User: The target is a bacterial multi-ubiquitin domain-containing protein.

Target sequence: MEKHSNKQIIDDIIDLEQYAKKGEKPPKGKRYRIRIDKDYYVVDVSEMTGREILVLAGKTPPERFRLDQKLKGGATQKIELSDIVDLTTPGMERFMTLPLDQTEGGV

Starting minibinder sequence: QQPGETAREFRRRLRRAFLEFLEPVAERRARYLAQGYSPEEAEEKARRYERMLAKSFLRKVLQ

Backbone model:
């Protein structure tokens, strides 16, 4: 017997912060809006490596930066450069970057 | 373009920044292959992603 395929999402851009507030898994879509630090980015994939996320945000070379994922409820998780992040993970609020070497100390 | 930077220096800086996107393309292609896409599909998907990524990165770099 035939099997009905998944219904396509009608929204062109899925706002991941919105779904994180609800604690719900974001629907599948063509584009996602993600937050990295204070800025927003639109991507057309549902998964990205830590390297890809850092390059997207202009944090290059990516080996010089730490990347964290902030989840609903306040938890943070470090993302390694080779880790694959599923952008549709329920509760994913935003990404945060930090230079690995801050020897300048704000001087 | 940075203060004191010649057009030649600016183009070189952009070329070097662009090369940093090539590493993500290779990684993404490998992931698509592992997911079962054909080599041609994997390359096409990875290059489409590279164009999207490059637009965002160049916008940030040129600010």
């Amino acid at each position: 017997m035939e099997k009905h395929s998944n219904k396509q999402i009608i929204d062109d851009i899925i706002d991941l912060e919105q779904y994180a507030k609800k604690g719900e898994k974001p629907p599948k879509g063509k584009r996602y809006r993600i937050r990295i630090d204070k800025d927003y980015y639109v991507v057309d994939v549902s998964e990205m490596t830590g390297r890809e996320i850092l390059v997207l945000a202009g944090k290059t070379p990516p080996e010089r930066f730490r990347l964290d994922q902030k989840l609903k409820g306040g938890a943070t998780q470090k993302i390694e450069l080779s880790d694959i992040v599923d952008l549709t993970t329920p509760g994913m609020e935003r990404f945060m970057t930090l230079p690995l070497d801050q020897t300048e100390g704000g001087v | 373009q940075q203060p004191g930077e010649t057009a030649r220096e600016f183009r070189r800086r952009l070329r070097r920044a662009f090369l940093e996107f090539l590493e993500p393309v290779a990684e993404r292609r490998a992931r698509y292959l592992a997911q079962g896409y054909s080599p041609e599909e994997a390359e096409e998907k990875a290059r489409r992603y590279e164009r999207m990524l490059a637009k965002s990165f160049l916008r940030k770099v040129l600010q």

All structures and binding outcomes here are computed from modelled interfaces, not measured.

The first change is R28→N, in binder helix 1. The arginine forms a salt bridge with target E52 and a hydrogen bond to the backbone of target E47. What happens?

Expert: The variant is predicted to bind much more weakly, and no reliable bound position emerges. Asparagine is neutral and short, so it probably cannot replace either interaction. The starting design remains the parent sequence, on which the next variant is built.

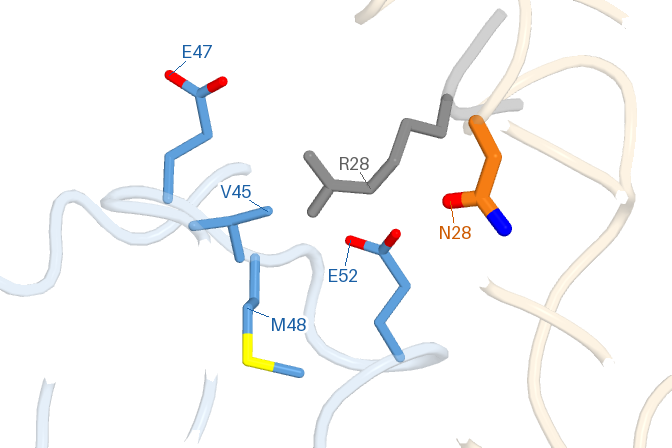
R28→N overlaid on the parent's pose near target V45, E47, M48 and E52, with the old side chain gray, the new one orange and target residues blue. Throughout, dashed lines are the polar contacts of just the one model drawn; only those that persist from model to model count as bonds in the text.

User: In helix 2, binder Y49 rests against target V45, M48 and E52. What does Y49→F do?

Expert: It is predicted to stabilize the complex greatly. Phenylalanine keeps the same neighbors, so the contacts alone don't explain the gain. Possibly this largely nonpolar patch suits a ring with no hydroxyl to strip of water. F49 joins the parent sequence.

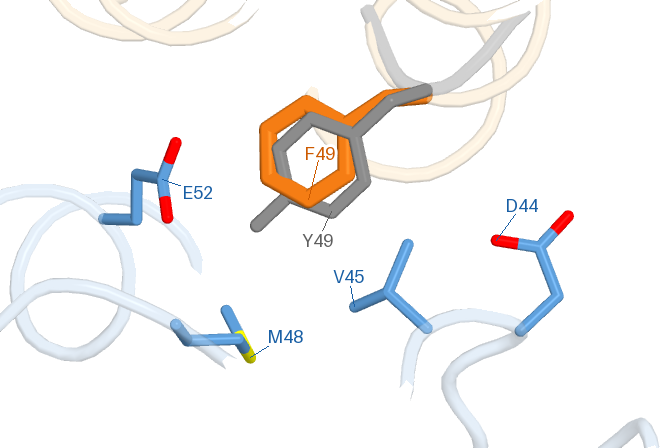
Y49→F beside target D44, V45, M48 and E52.

User: Binder E27, in helix 1, has no consistent contact with the target. What about E27→R?

Expert: Predicted binding is about the same. Arginine finds no lasting partner either, which may be why reversing the charge matters so little. The parent sequence keeps E27.

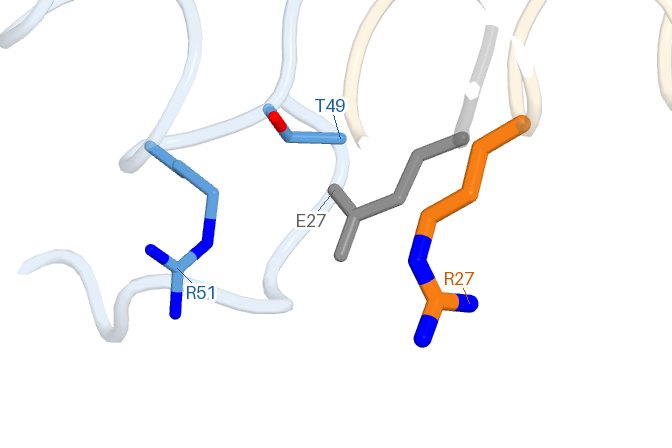
E27→R near target T49 and R51.

User: The next variant combines P24→A in helix 1 with K60→N in helix 2. The proline lies against target R51 and E52. The lysine forms a salt bridge with target D39, hydrogen-bonds to Y41 and touches Y41 and A57. How does the pair do?

Expert: This variant comes out ahead in the prediction and becomes the parent sequence. Binder A24 only grazes target E52 and V55. Binder N60 gives up the salt bridge, but keeps the hydrogen bond to target Y41 and adds others to the backbone of L56 and A57. Elsewhere, binder E20 gains a salt bridge with target R51, while binder S56 loses its hydrogen bond to target L56. The new polar contacts may outweigh the losses, though neither change can be credited alone.

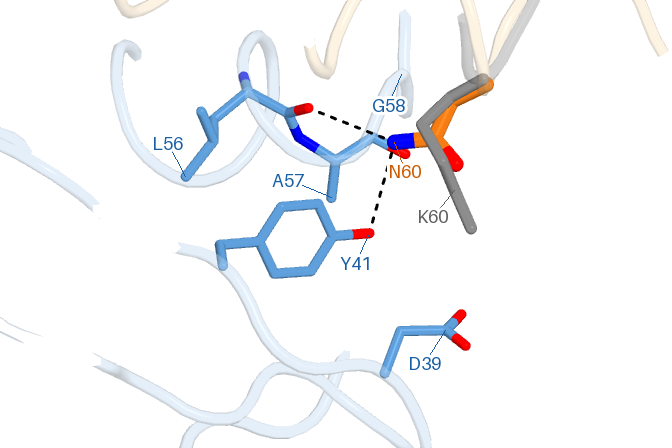
K60→N among target D39, Y41, L56, A57 and G58.

User: In helix 1, binder A17 just brushes target T60. Binder E20 pairs with target R51 and lies along T60, P61 and P62, near the like-charged E63. How do A17→L and E20→K fare together?

Expert: They make a far poorer predicted binder and are dropped. The leucine packs against target T60 and the lysine forms a salt bridge with E63, but the bridge to R51 is gone. A positive charge near that arginine may be costly, although the leucine could also be responsible.

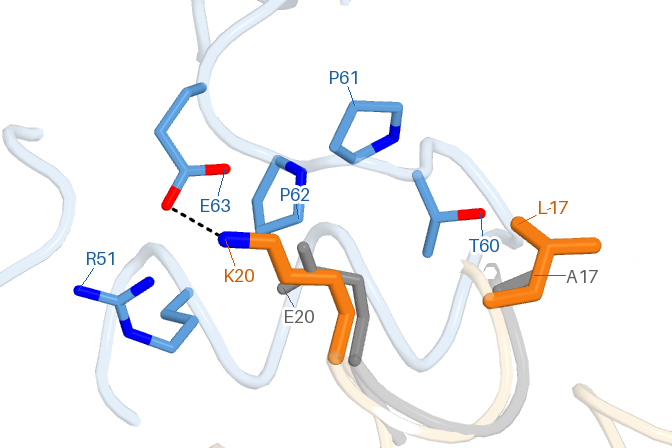
E20→K and A17→L by target R51, T60, P61, P62 and E63.

User: Binder F49 sits against target V45, M48 and E52. What follows from F49→M?

Expert: The change is predicted to destabilize the complex severely. Methionine touches only target V45, and a new salt bridge between binder R48 and target D44 does not compensate. A flexible chain probably covers this patch less well than a flat ring. F49 stays.

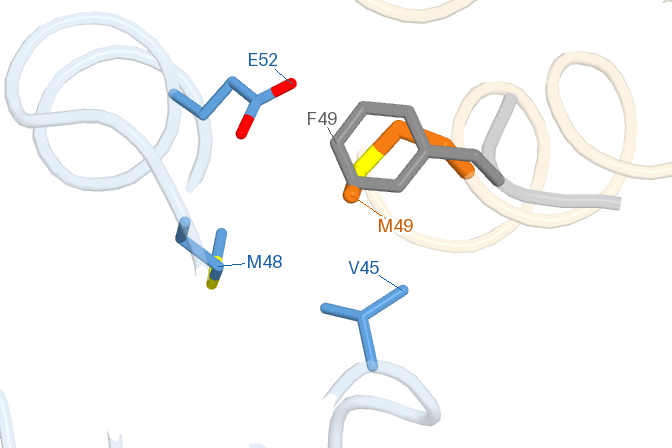
F49→M beside target V45, M48 and E52.

User: Binder R28 now forms salt bridges with target E47 and E52, bonds to the E47 backbone and touches V45. What about R28→W?

Expert: It comes out far behind in the prediction, with no dependable placement on the target. Tryptophan is large but rigid and uncharged, which suggests that bulk cannot substitute for arginine among these glutamates. The parent sequence is unchanged.

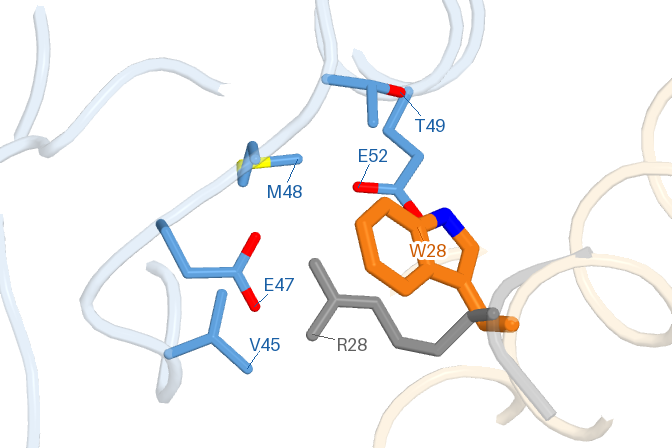
R28→W overlaid on the parent's pose near target V45, E47, M48, T49 and E52.

User: Binder A17 lightly touches target T60, and binder A24 skims target E52 and V55. What happens with A17→V plus A24→E?

Expert: The variant is predicted to bind much more weakly. The valine has no stable contact, and the new glutamate sits near target E52, where repulsion is likely. Binder E20 also loses its hold on target R51, T60 and P61. The charge clash is a plausible cause, but the two changes can't be separated, and neither is kept.

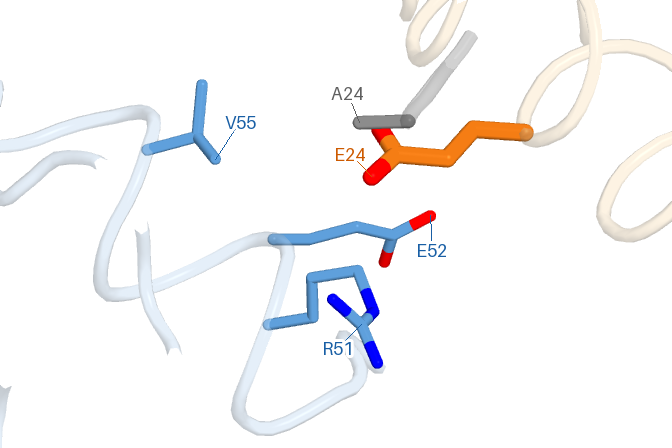
A24→E near target R51, E52 and V55.

User: Binder N60 hydrogen-bonds to target Y41 and the backbone of L56 and A57. How does N60→Q compare?

Expert: It is a poorer predicted binder. Glutamine loses those bonds and makes only glancing contact with target L56, A57 and G58. It carries the same amide, but in this parent sequence the extra methylene seems to put that group out of position. N60 is retained.

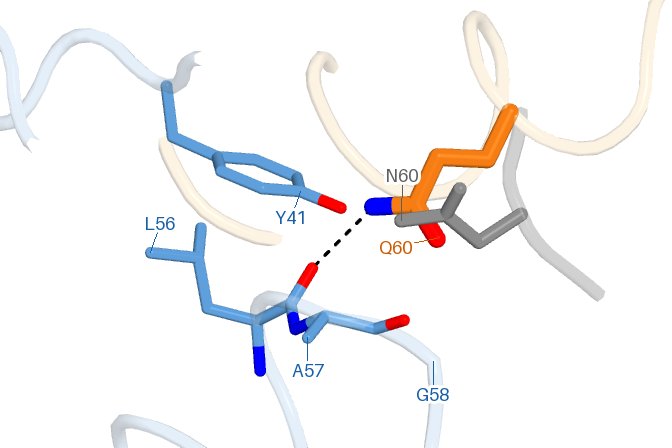
N60→Q beside target Y41, L56, A57 and G58.

User: Binder M52, in helix 2, leans on target V43 and D44. What does M52→K do?

Expert: It is predicted to destabilize the complex substantially. The binder shifts, and the lysine lies against target V45 without forming a salt bridge to D44. Binder R31 loses its bridge to target E47, and binder E20 leaves target T60 and P61. Methionine's nonpolar packing may help hold the binder in register, and it remains in the parent sequence.

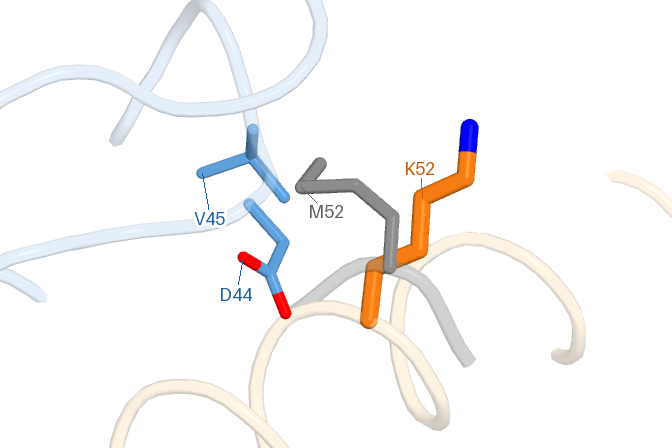
M52→K near target D44 and V45, with the old binder overlaid on the new pose.

User: Binder R28 pairs with target E47 and E52, hydrogen-bonds to the E47 backbone and rests on V45. How does R28→H fare?

Expert: It is a much poorer predicted binder, with no trustworthy bound arrangement. Histidine is shorter and mostly neutral, so, as with asparagine and tryptophan, the likely problem is losing arginine's combination of charge and reach. The parent sequence keeps R28.

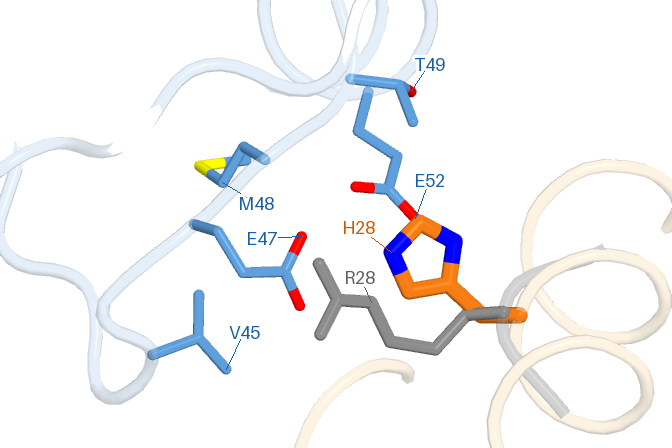
R28→H overlaid on the parent's pose near target V45, E47, M48, T49 and E52.

User: Binder R31, in helix 1, also forms salt bridges with target E47 and E52. What happens with R31→Y?

Expert: The variant comes out behind in the prediction. Tyrosine packs against target E47 and hydrogen-bonds to it, but the salt bridges are lost. A neutral donor seems only a partial replacement for positive charge at this acidic patch. R31 stays.

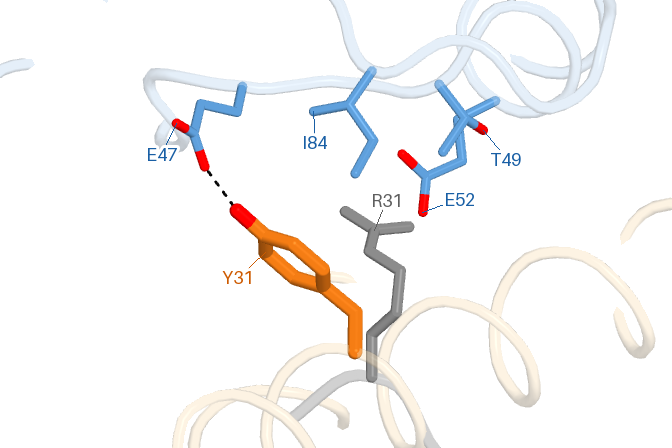
R31→Y beside target E47, T49, E52 and I84.

User: Binder S56, in helix 2, contacts target Y41 and L56. What about S56→G?

Expert: This variant is predicted to bind more tightly and becomes the parent sequence. Glycine hardly meets either residue, but binder F57 gains a backbone-to-backbone hydrogen bond with target L56. Binder R59 now bonds to the backbone of target Y40 and rests on Y41. Removing the side chain probably lets helix 2 settle closer.

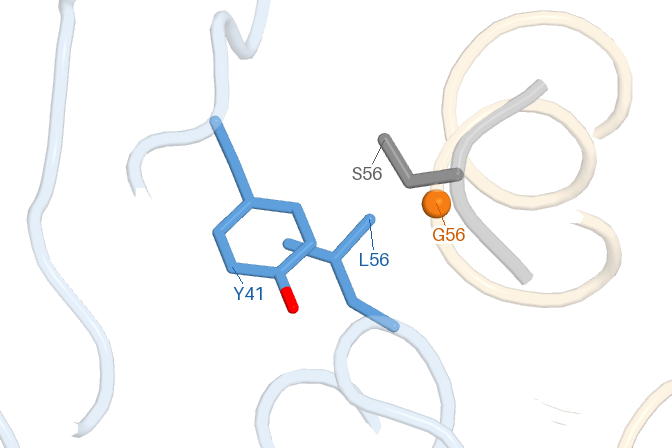
S56→G beside target Y41 and L56.

User: Binder E20 still pairs with target R51 and lies along T60, P61 and P62, near E63. What does E20→D do?

Expert: The variant comes out about level in the prediction. The shorter aspartate loses the salt bridge but keeps the packing, which suggests that this bridge is dispensable. The parent sequence keeps E20.

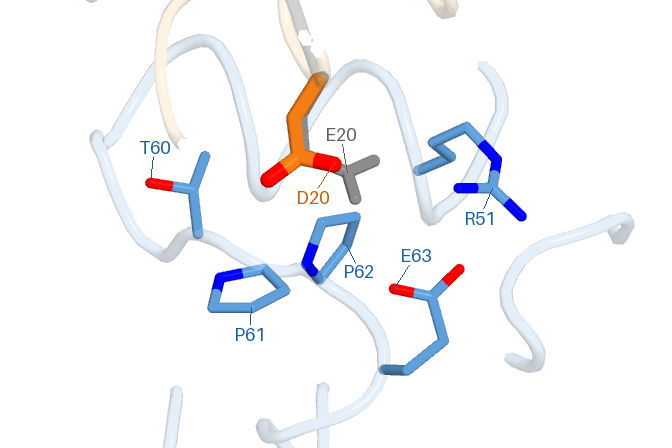
E20→D by target R51, T60, P61, P62 and E63.

User: What if E20→D comes with N60→Q? The glutamate has those same contacts, and the asparagine bonds to target Y41 and the L56 and A57 backbone while touching A57 and G58.

Expert: Predicted binding is again essentially unchanged. Aspartate behaves as before. Glutamine loses the backbone bonds, but this time hydrogen-bonds to target D39 and Y41. Those bonds may explain why it is tolerated here, with binder G56 and D20 present, despite its earlier cost. Neither change is carried forward.

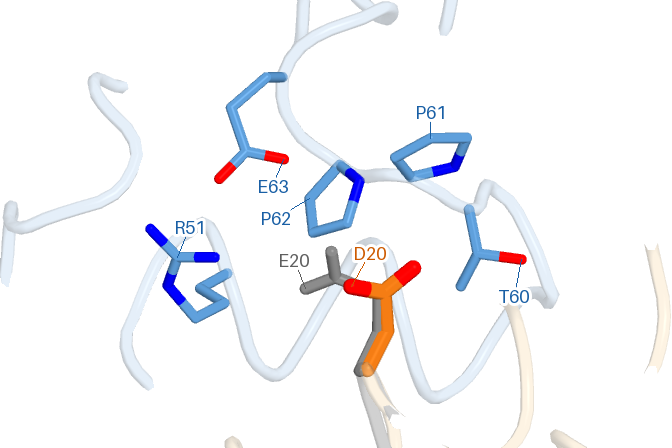
E20→D in the paired variant, near target R51, T60, P61, P62 and E63.

User: Binder L53, in helix 2, packs against target V55 and L56, and binder N60 retains its bonds to target Y41, L56 and A57. What happens with L53→S and N60→E?

Expert: The variant is predicted to bind far more weakly and is discarded. Serine reaches only target L56, glutamate merely brushes target G58, and binder E20 loses target R51, T60 and P61. Serine offers less nonpolar surface, and a charged glutamate side chain cannot donate hydrogen bonds, so either change could account for the loss.

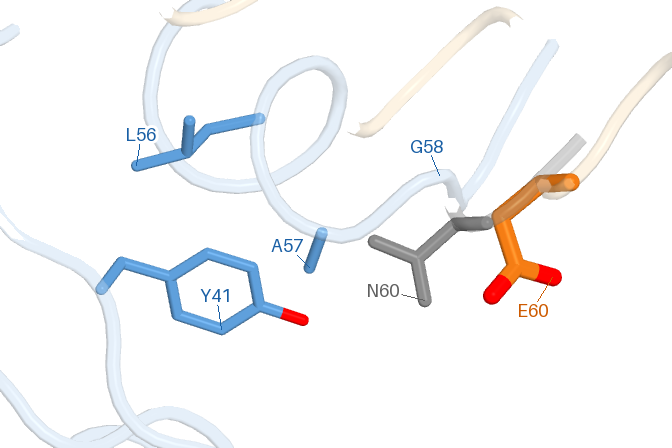
N60→E near target Y41, L56, A57 and G58.

User: Which design is best overall?

Expert: The one carrying P24→A, Y49→F, S56→G and K60→N. It is predicted to bind far more tightly than the start, and its interface is modelled with confidence.

Final sequence: QQPGETAREFRRRLRRAFLEFLEAVAERRARYLAQGYSPEEAEEKARRFERMLAKGFLRNVLQ

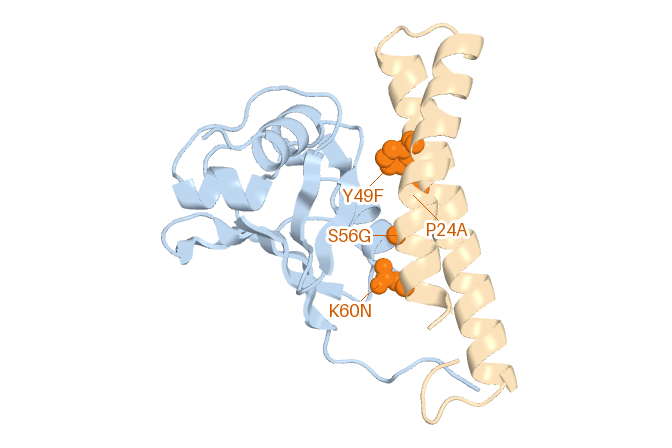
The final complex, with the target pale blue, the binder pale orange and side chains that differ from the start as orange spheres.

User: What does this target want from a binder?

Expert: On helix 1, the predictions favor arginines at binder positions 28 and 31, facing target E47 and E52, with position 28 especially sensitive. Either glutamate or aspartate suits position 20, against target T60 to P62.

On helix 2, they favor nonpolar packing: binder F49 on target V45 and E52, binder M52 on target V43, and binder L53 and F57 around target V55 and L56. Glycine at binder position 56 appears to let its neighbors bond to the target's backbone. Binder position 60 suits an amide near target Y41, with asparagine more dependable than glutamine.

The predictions argue against neutral replacements for those arginines, tyrosine or methionine at binder position 49, and lysine at 52. On the weaker evidence of paired changes, they also disfavor lysine at 20, glutamate at 24 or 60, and serine at 53.